The surface this binder covers is mostly helical, with hydrophobic side chains lying among polar and charged ones. It belongs to an HPt domain-containing protein from Bacteroidota.

Target sequence: MESTYKHIDLTYVTEIADGNNDLIRELVTIFKSQVIEYRAEFYLHLNNENWESLGALAHKAKSSVAVMGIKILAADLKRLELLAREAKDISVYPEIVKSFDIITNEAVVELDDYVSKLD

Starting minibinder, 92 residues: RRRRRRFSEEEREEIADKFFEGFDEIFDENEEEEDVGEEIFDFIERNFPDILGDDELLDDFFDVLIESADEYGISPLAIKPVRIFVRRRRRR

In silico complex, binder last:
């Protein structure tokens, strides 16, 4: 519990859970399932050049990563959402999507570690 | 627990529209998620006070929000902790 993680910050989740470790396990399980789906959808929208859907997905994914305190992704996804609404700076979209892919995979490893130490 | 009476279809739409319009205002694009639970509790107290006194209505209210969140571009993961916060805060 005292280990500092690179990506996740569970201050919010642990405050809400207030000792209910089953709630924490449930939220982590949902997050893991969601990011698998979001990755596939991000690449689909990117490949199809569907910028409206890309921006809508970025907005939704922002709320999900924010729960787990992944501040770098929350900021990147906010940026992607705003850019995609106007189809601006399209050349950076693959970079942001790749960052989401890599960082959520690393965050899941951190979440698994955290959950493994729960009572 | 007994099966609870669900909000009518019209009531469900009104609840979701009203909440998610307010939710976006609370979650301005420039703000972090800190204190979100308190702000959402205050929003519910102001706009939907009857649900705070009835466990079945409170559960139905959050079921509506969770089922509708995706349509409004919000992850259900963001809503689930709020239910727990509101139930706990109400008891204070």
């Amino acid at each position: 519990m005292e280990s500092t993680y690179k990506h996740i910050d569970l201050t919010y989740v642990t405050e809400i859970a207030d000792g209910n470790n089953d709630l924490i396990r449930e939220l982590v399980t949902i997050f893991k399932s969601q990011v698998i789906e979001y990755r596939a959808e991000f690449y689909l929208h990117l490949n199809n050049e569907n910028w409206e859907s890309l921006g809508a997905l970025a907005h939704k994914a922002k709320s999900s990563v924010a729960v787990m305190g992944i501040k770098i992704l929350a900021a990147d996804l906010k940026r992607l959402e705003l850019l995609a609404r106007e189809a601006k700076d399209i050349s950076v979209y693959p970079e942001i999507v790749k960052s989401f892919d890599i960082i959520t995979n690393e965050a899941v490893v951190e979440l698994d570690d955290y959950v493994s130490k729960l009572d | 627990r007994r099966r609870r009476r669900r909000f009518s279809e019209e009531e469900r739409e009104e609840i979701a529209d009203k909440f998610f319009e307010g939710f976006d205002e609370i979650f301005d694009e420039n703000e972090e998620e800190e204190d979100v639970g308190e702000e959402i509790f205050d929003f519910i107290e102001r706009n939907f006070p009857d649900i705070l006194g009835d466990d079945e209505l409170l559960d139905d209210f959050f079921d509506v929000l969770i089922e509708s969140a995706d349509e409004y571009g919000i992850s259900p993961l963001a809503i689930k902790p709020v239910r727990i916060f509101v139930r706990r805060r109400r008891r204070r």

All structures and outcomes here are model predictions, not experimental results. Each variant is built on the best design so far, called the template, and compared with it. Mutations are always in the binder.

Asp70, in binder helix 3, forms a salt bridge with target Lys60. Does the Asp70Asn variant lose affinity? No, predicted affinity is about the same, and the template stays. Asn70 hydrogen-bonds to Lys60, so a neutral polar partner seems sufficient.

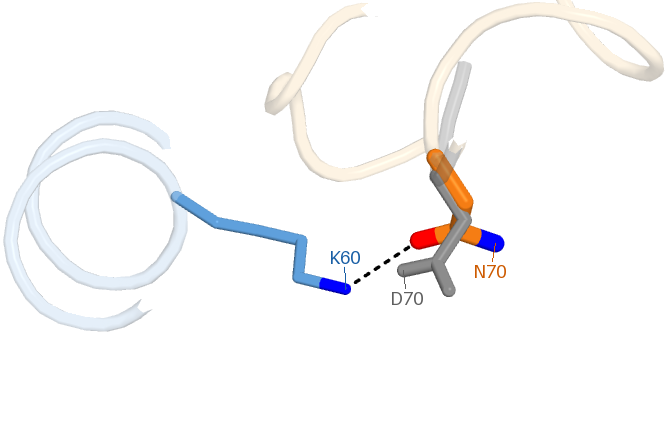
Asp70Asn beside target Lys60, with the old side chain gray, the new one orange and target residues blue. Only one of the repeated predictions is pictured each time, with dashes for its possible hydrogen bonds; the text counts only contacts that most of the models share.

Ala78, in helix 4, rests against target Ser63. Does Ala78Gln raise, lower or preserve binding? It lowers predicted binding. The variant has no reliable placement on the target, perhaps because glutamine needs more room than this spot offers.

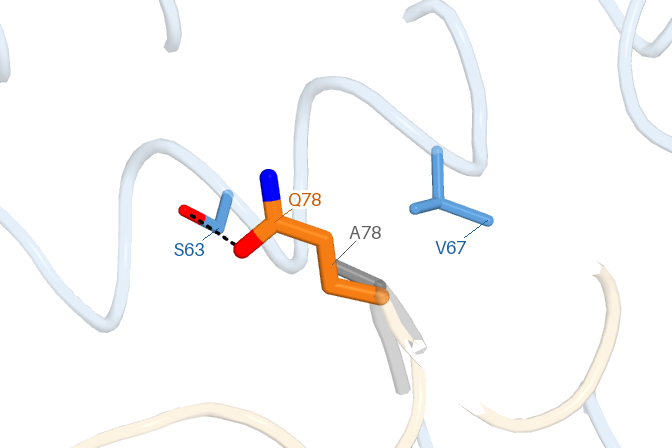
Ala78Gln near target Ser63 and Val67.

Loop residue Ile74 grazes target His59, Lys60 and Ser63. In helix 4, Pro81 contacts target Tyr12, Ile16 and Leu27, while Arg88 touches Ile16 and hydrogen-bonds to the backbone of Glu15 and Ile16. Is Ile74Phe/Pro81Ala/Arg88Lys at least as good as the template?

Yes, it is predicted to be far better and becomes the template. Phe74 lies against His59, Ala81 meets target Val67, and Lys88 keeps the Glu15 bond while touching target Asp18. Aromatic packing and removal of a helix-straining proline could both help, but this variant cannot apportion credit.

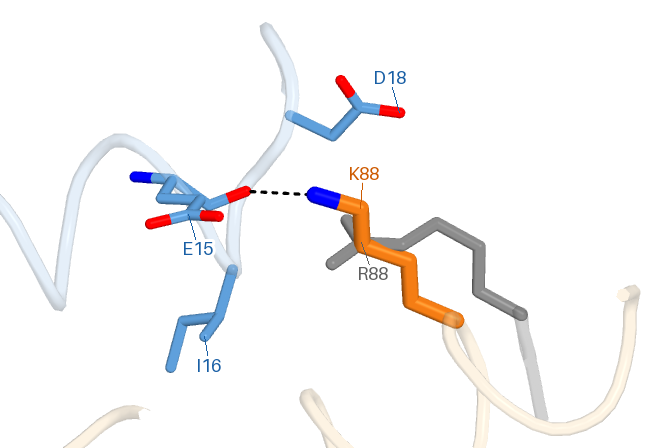
Arg88Lys with target Glu15, Ile16 and Asp18.

The backbone of loop residue Gly73 hydrogen-bonds to target His59. In helix 4, Lys80 pairs with target Glu26 and leans on Ile30, and Val82 brushes target Tyr12. Does Gly73Trp/Lys80Val/Val82Met sacrifice binding strength?

Yes, predicted strength falls. Trp73 reaches target Ala56, Val80 touches Leu27 and Ile30, and Met82 finds no lasting partner. The salt bridge and the His59 contacts of binder residues 73 and 74 disappear, and any of these losses might contribute.

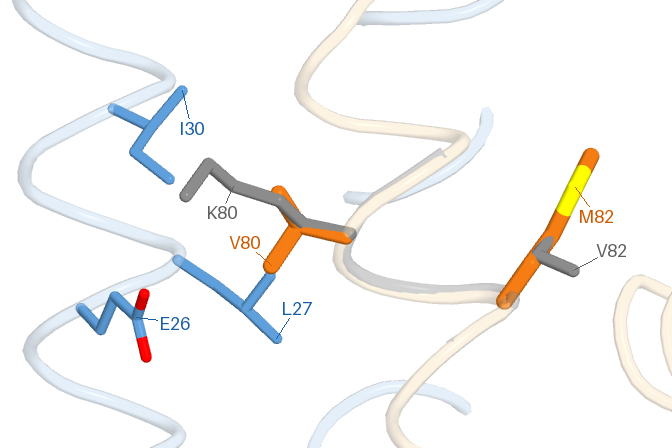
Lys80Val and Val82Met, with target Glu26, Leu27 and Ile30.

Does Lys80Ala alone, at the position that contacts target Glu26 and Ile30, make a better or a worse binder? A worse one, by prediction. Alanine hardly reaches target Leu27 and Ile30. Lysine probably suits this spot because it offers both a long hydrocarbon stem and a positive tip.

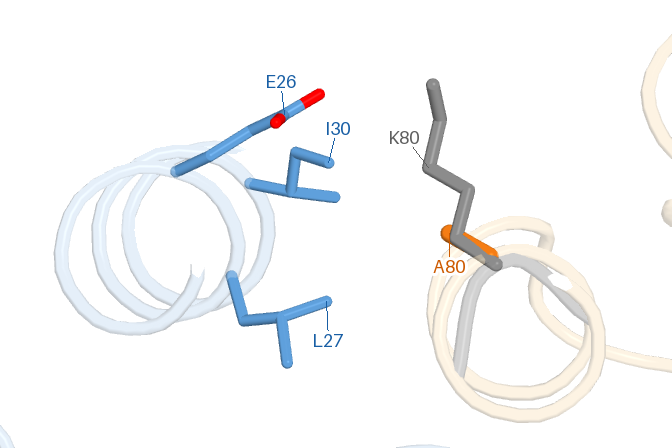
Lys80Ala with target Glu26, Leu27 and Ile30.

Phe74 sits against target His59. Does Phe74Arg improve binding? No, predicted binding declines. Arginine only skims His59 and Lys60, and binder Phe27 and Gly73 also lose contacts. A ring likely fits here better than a flexible positive side chain beside a lysine.

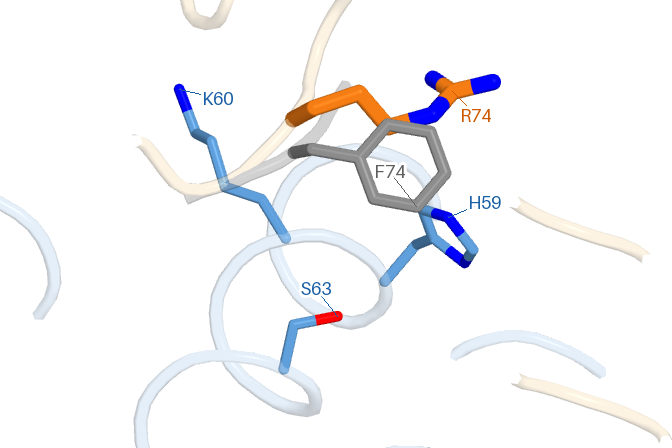
Phe74Arg near target His59, Lys60 and Ser63.

In helix 4, Pro76 grazes target Gln34, Leu77 nestles among target Leu27, Ile30, Phe31, Ser64 and Val67, and Phe85 touches target Ile16. Does the Pro76Asn/Leu77Arg/Phe85Tyr variant lose affinity? Yes, the predicted loss is large, and no dependable binding arrangement emerges. Placing arginine's charge in a hydrophobic pocket is a plausible cause, though the other mutations may share responsibility.

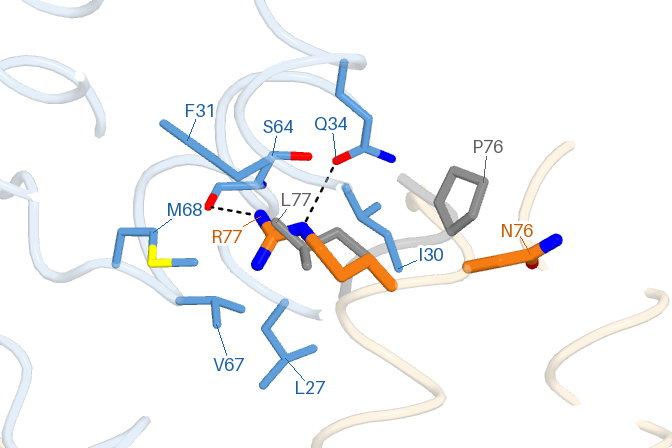
Leu77Arg and Pro76Asn, with target Leu27, Ile30, Phe31, Gln34, Ser64, Val67 and Met68.

Asp70 still pairs with target Lys60 in the present template. Does Asp70Asn raise, lower or preserve binding in this setting? It roughly preserves predicted binding and is not adopted. A hydrogen bond again replaces the salt bridge, suggesting the charge is dispensable.

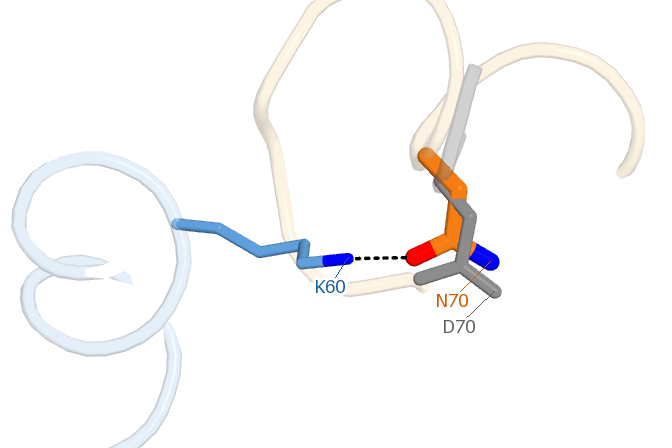
Asp70Asn facing target Lys60.

Glu33, in helix 2, contacts target Tyr12 and Ala66. Does Glu33Gln at least match the template? Yes, it surpasses it in predicted binding and becomes the new template. Glutamine touches the same residues, so the contacts do not explain the gain. A neutral amide may be easier to tuck against this largely nonpolar surface than a carboxylate.

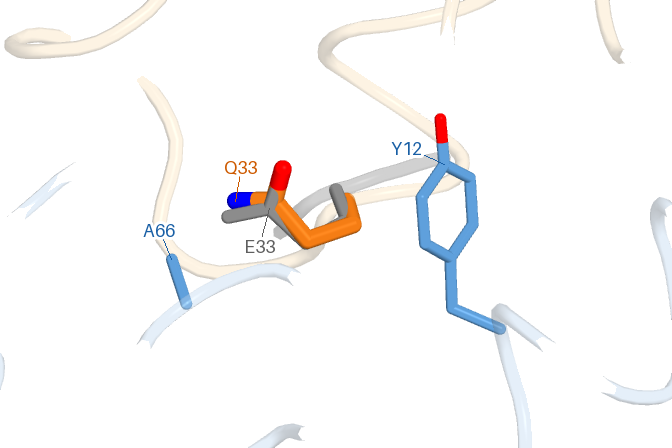
Glu33Gln with target Tyr12 and Ala66.

Along helix 4, Ala78 touches target Ser63, Lys88 contacts target Asp18 and the Glu15 backbone, and Arg91 has no consistent partner. Does Ala78Pro/Lys88Arg/Arg91Lys sacrifice binding strength?

Yes, predicted strength drops, even though Arg88 forms salt bridges with Glu15 and Asp18. Pro78 still touches Ser63 and Lys91 remains unengaged, but binder Ser75 loses its hold on Ser63. Proline may disturb the neighboring loop, although its effect is not isolated.

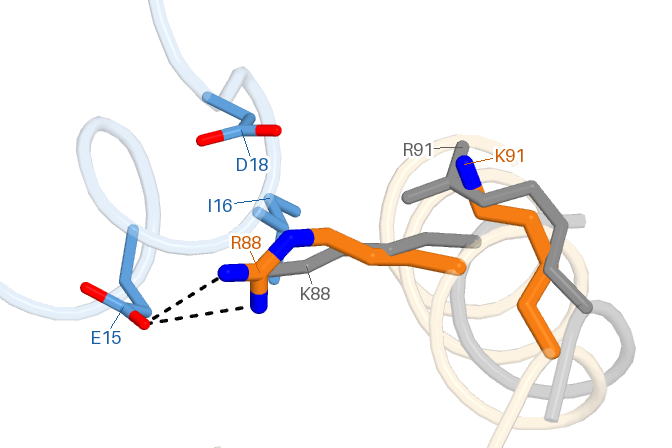
Lys88Arg and Arg91Lys, with target Glu15, Ile16 and Asp18.

Leu77 now contacts target Leu27, Ile30, Phe31 and Val67. Does Leu77Val make a better or a worse binder? Neither: predicted binding is comparable, and leucine stays. Valine keeps Leu27 and Ile30 but trades the others for target Gln34 and Ser64. The pocket apparently tolerates a smaller aliphatic group.

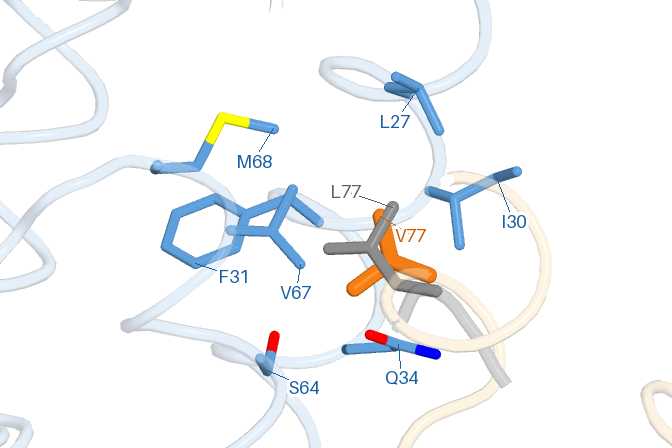
Leu77Val among target Leu27, Ile30, Phe31, Gln34, Ser64, Val67 and Met68.

Phe27, in binder helix 1, lies on target Lys62, Ser63 and Ala66. The Gly73 backbone bonds to target His59 and Lys60, and Leu77 occupies its pocket. Does Phe27Arg/Gly73Asn/Leu77Val improve binding?

No, predicted binding declines sharply. Arg27 only grazes Ala66, Asn73 keeps the His59 bond but not the Lys60 one, and binder Asp28 and Glu32 lose their salt bridges to target Lys62 and Lys71. Since Leu77Val alone is tolerated, losing the ring, the glycine or both is the likelier cause.

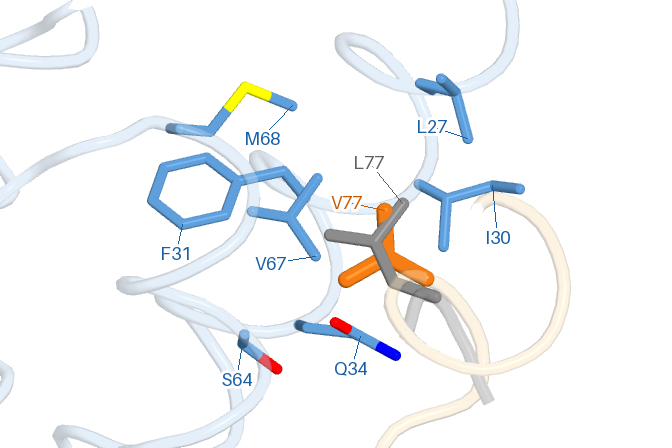
Leu77Val with target Leu27, Ile30, Phe31, Gln34, Ser64, Val67 and Met68.

Gln33 spans target Tyr12 and Ala66. Does the Gln33Ala variant lose affinity? Yes, predicted affinity is lower. Alanine reaches only Tyr12, and binder Glu32 loses its bridge to target Lys71. Being neutral is seemingly not enough here, and length matters too.

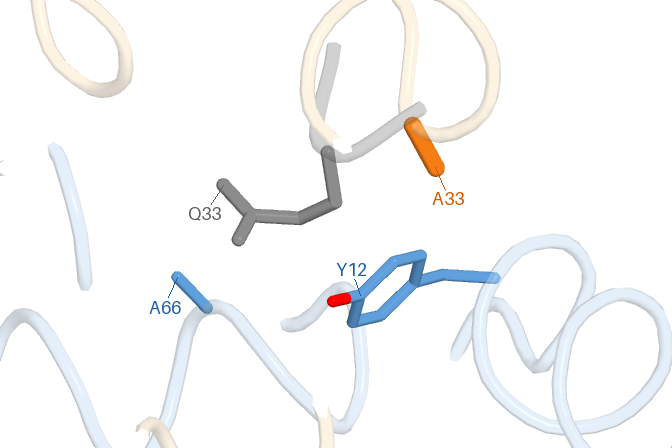
Gln33Ala with target Tyr12 and Ala66.

Loop residue Ser75 hydrogen-bonds to target Gln34 and, through its backbone, to Ser63, while touching Ser64. Does Ser75Met raise, lower or preserve binding? It greatly lowers predicted binding. Methionine settles against target Ile30, Phe31 and Gln34, and the binder shifts, pulling its Phe27 off target Lys62 and Ser63. This snug polar site probably cannot hold a long hydrophobic side chain.

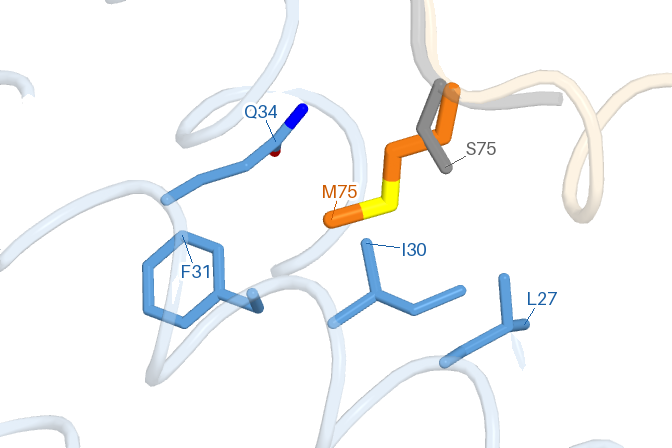
Ser75Met with target Leu27, Ile30, Phe31 and Gln34, the old binder laid onto the new pose.

Leu77 is enclosed by target Leu27, Ile30, Phe31 and Val67. Is Leu77Tyr at least as good as the template? No, it is predicted to fall far short, with no trustworthy docked position. A bulky ring with a hydroxyl likely overfills a pocket that accepts leucine or valine.

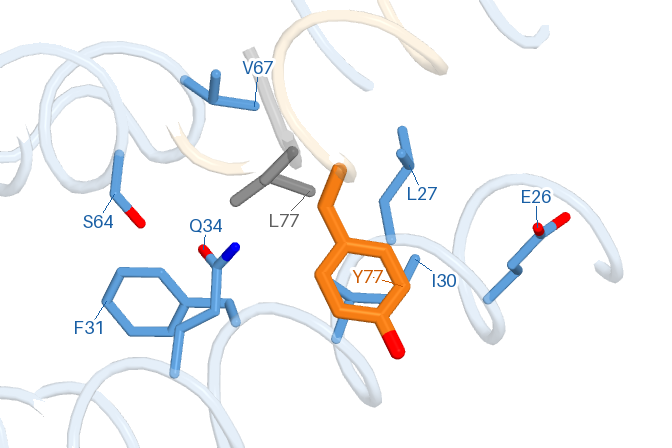
Leu77Tyr, laid onto the earlier design's pose, with target Glu26, Leu27, Ile30, Phe31, Gln34, Ser64 and Val67.

Asp28 in helix 1 pairs with target Lys62, Glu34 in helix 2 sits near the like-charged target Glu15, and Ile84 in helix 4 contacts target Ile16, Leu23 and Leu27. Does Asp28Pro/Glu34Gln/Ile84Val sacrifice binding strength?

Yes, a great deal of predicted strength is lost. Pro28 forms no salt bridge, Gln34 of the binder only brushes target Tyr12, and Val84 no longer reaches Leu27. Binder Asp24 also loses its hydrogen bond to target His59. Proline may distort helix 1 and outweigh any relief of repulsion, but the effects cannot be separated.

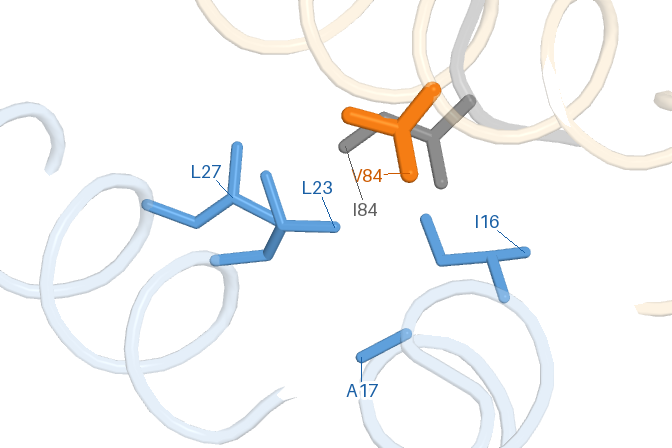
Ile84Val with target Ile16, Ala17, Leu23 and Leu27.

Ser8, in a binder loop, makes no lasting contact with the target. Does Ser8Thr make a better or a worse binder? Neither: the prediction is about the same, and the template stays. Threonine is equally uninvolved, as expected for a conservative change away from the interface.

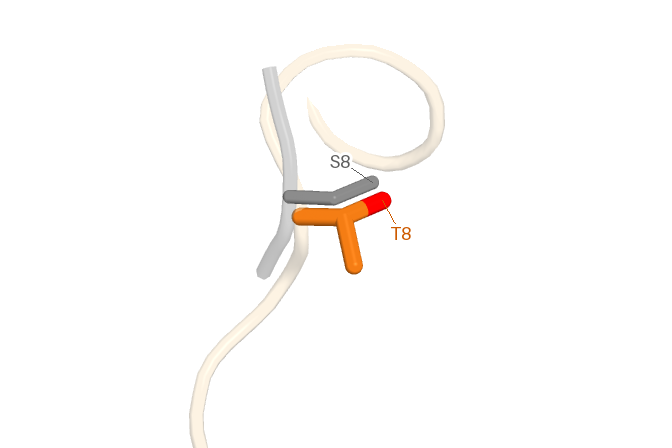
Ser8Thr, with no target residue close enough to draw.

The best design overall carries Glu33Gln/Ile74Phe/Pro81Ala/Arg88Lys. It is predicted to bind far better than the start, with a confidently modelled interface.

Final sequence: RRRRRRFSEEEREEIADKFFEGFDEIFDENEEQEDVGEEIFDFIERNFPDILGDDELLDDFFDVLIESADEYGFSPLAIKAVRIFVRKRRRR

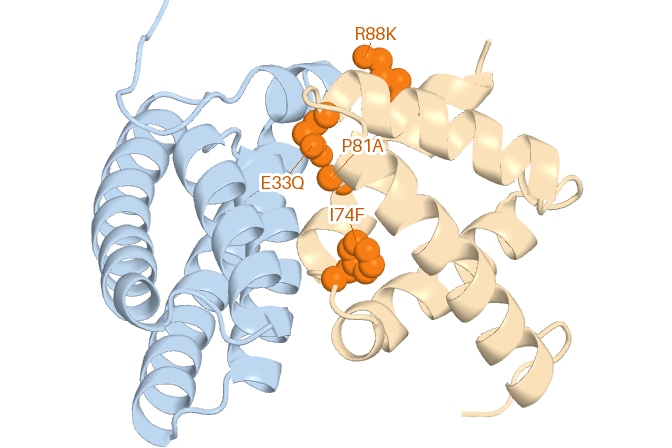
The final complex, with the target pale blue, the binder pale orange and side chains that differ from the start as orange spheres.

For this target, the predictions favor a hydrophobic center supplied by binder helix 4. Position 77 suits leucine or valine, facing target Leu27 and Ile30, and Ala81, Ile84 and Phe85 extend the packing across target Tyr12, Val67, Ile16 and Leu23. Next to this center, they favor a small polar serine at binder position 75, alanine at 78 and a long lysine at 80.

Farther out, they favor an aromatic ring at 74 against target His59 and a long neutral glutamine at 33 across target Tyr12 and Ala66. Position 70 accepts aspartate or asparagine opposite target Lys60. The best design also retains binder Phe27, Asp28 and Gly73 and uses Lys88, though these are tested only in combination.

The predictions argue against bulk at 75, 77 and 78, arginine at 74, and trimming 33 or 80 to alanine. With less certainty, they also disfavor a buried charge at 77 and new prolines in the contacting helices.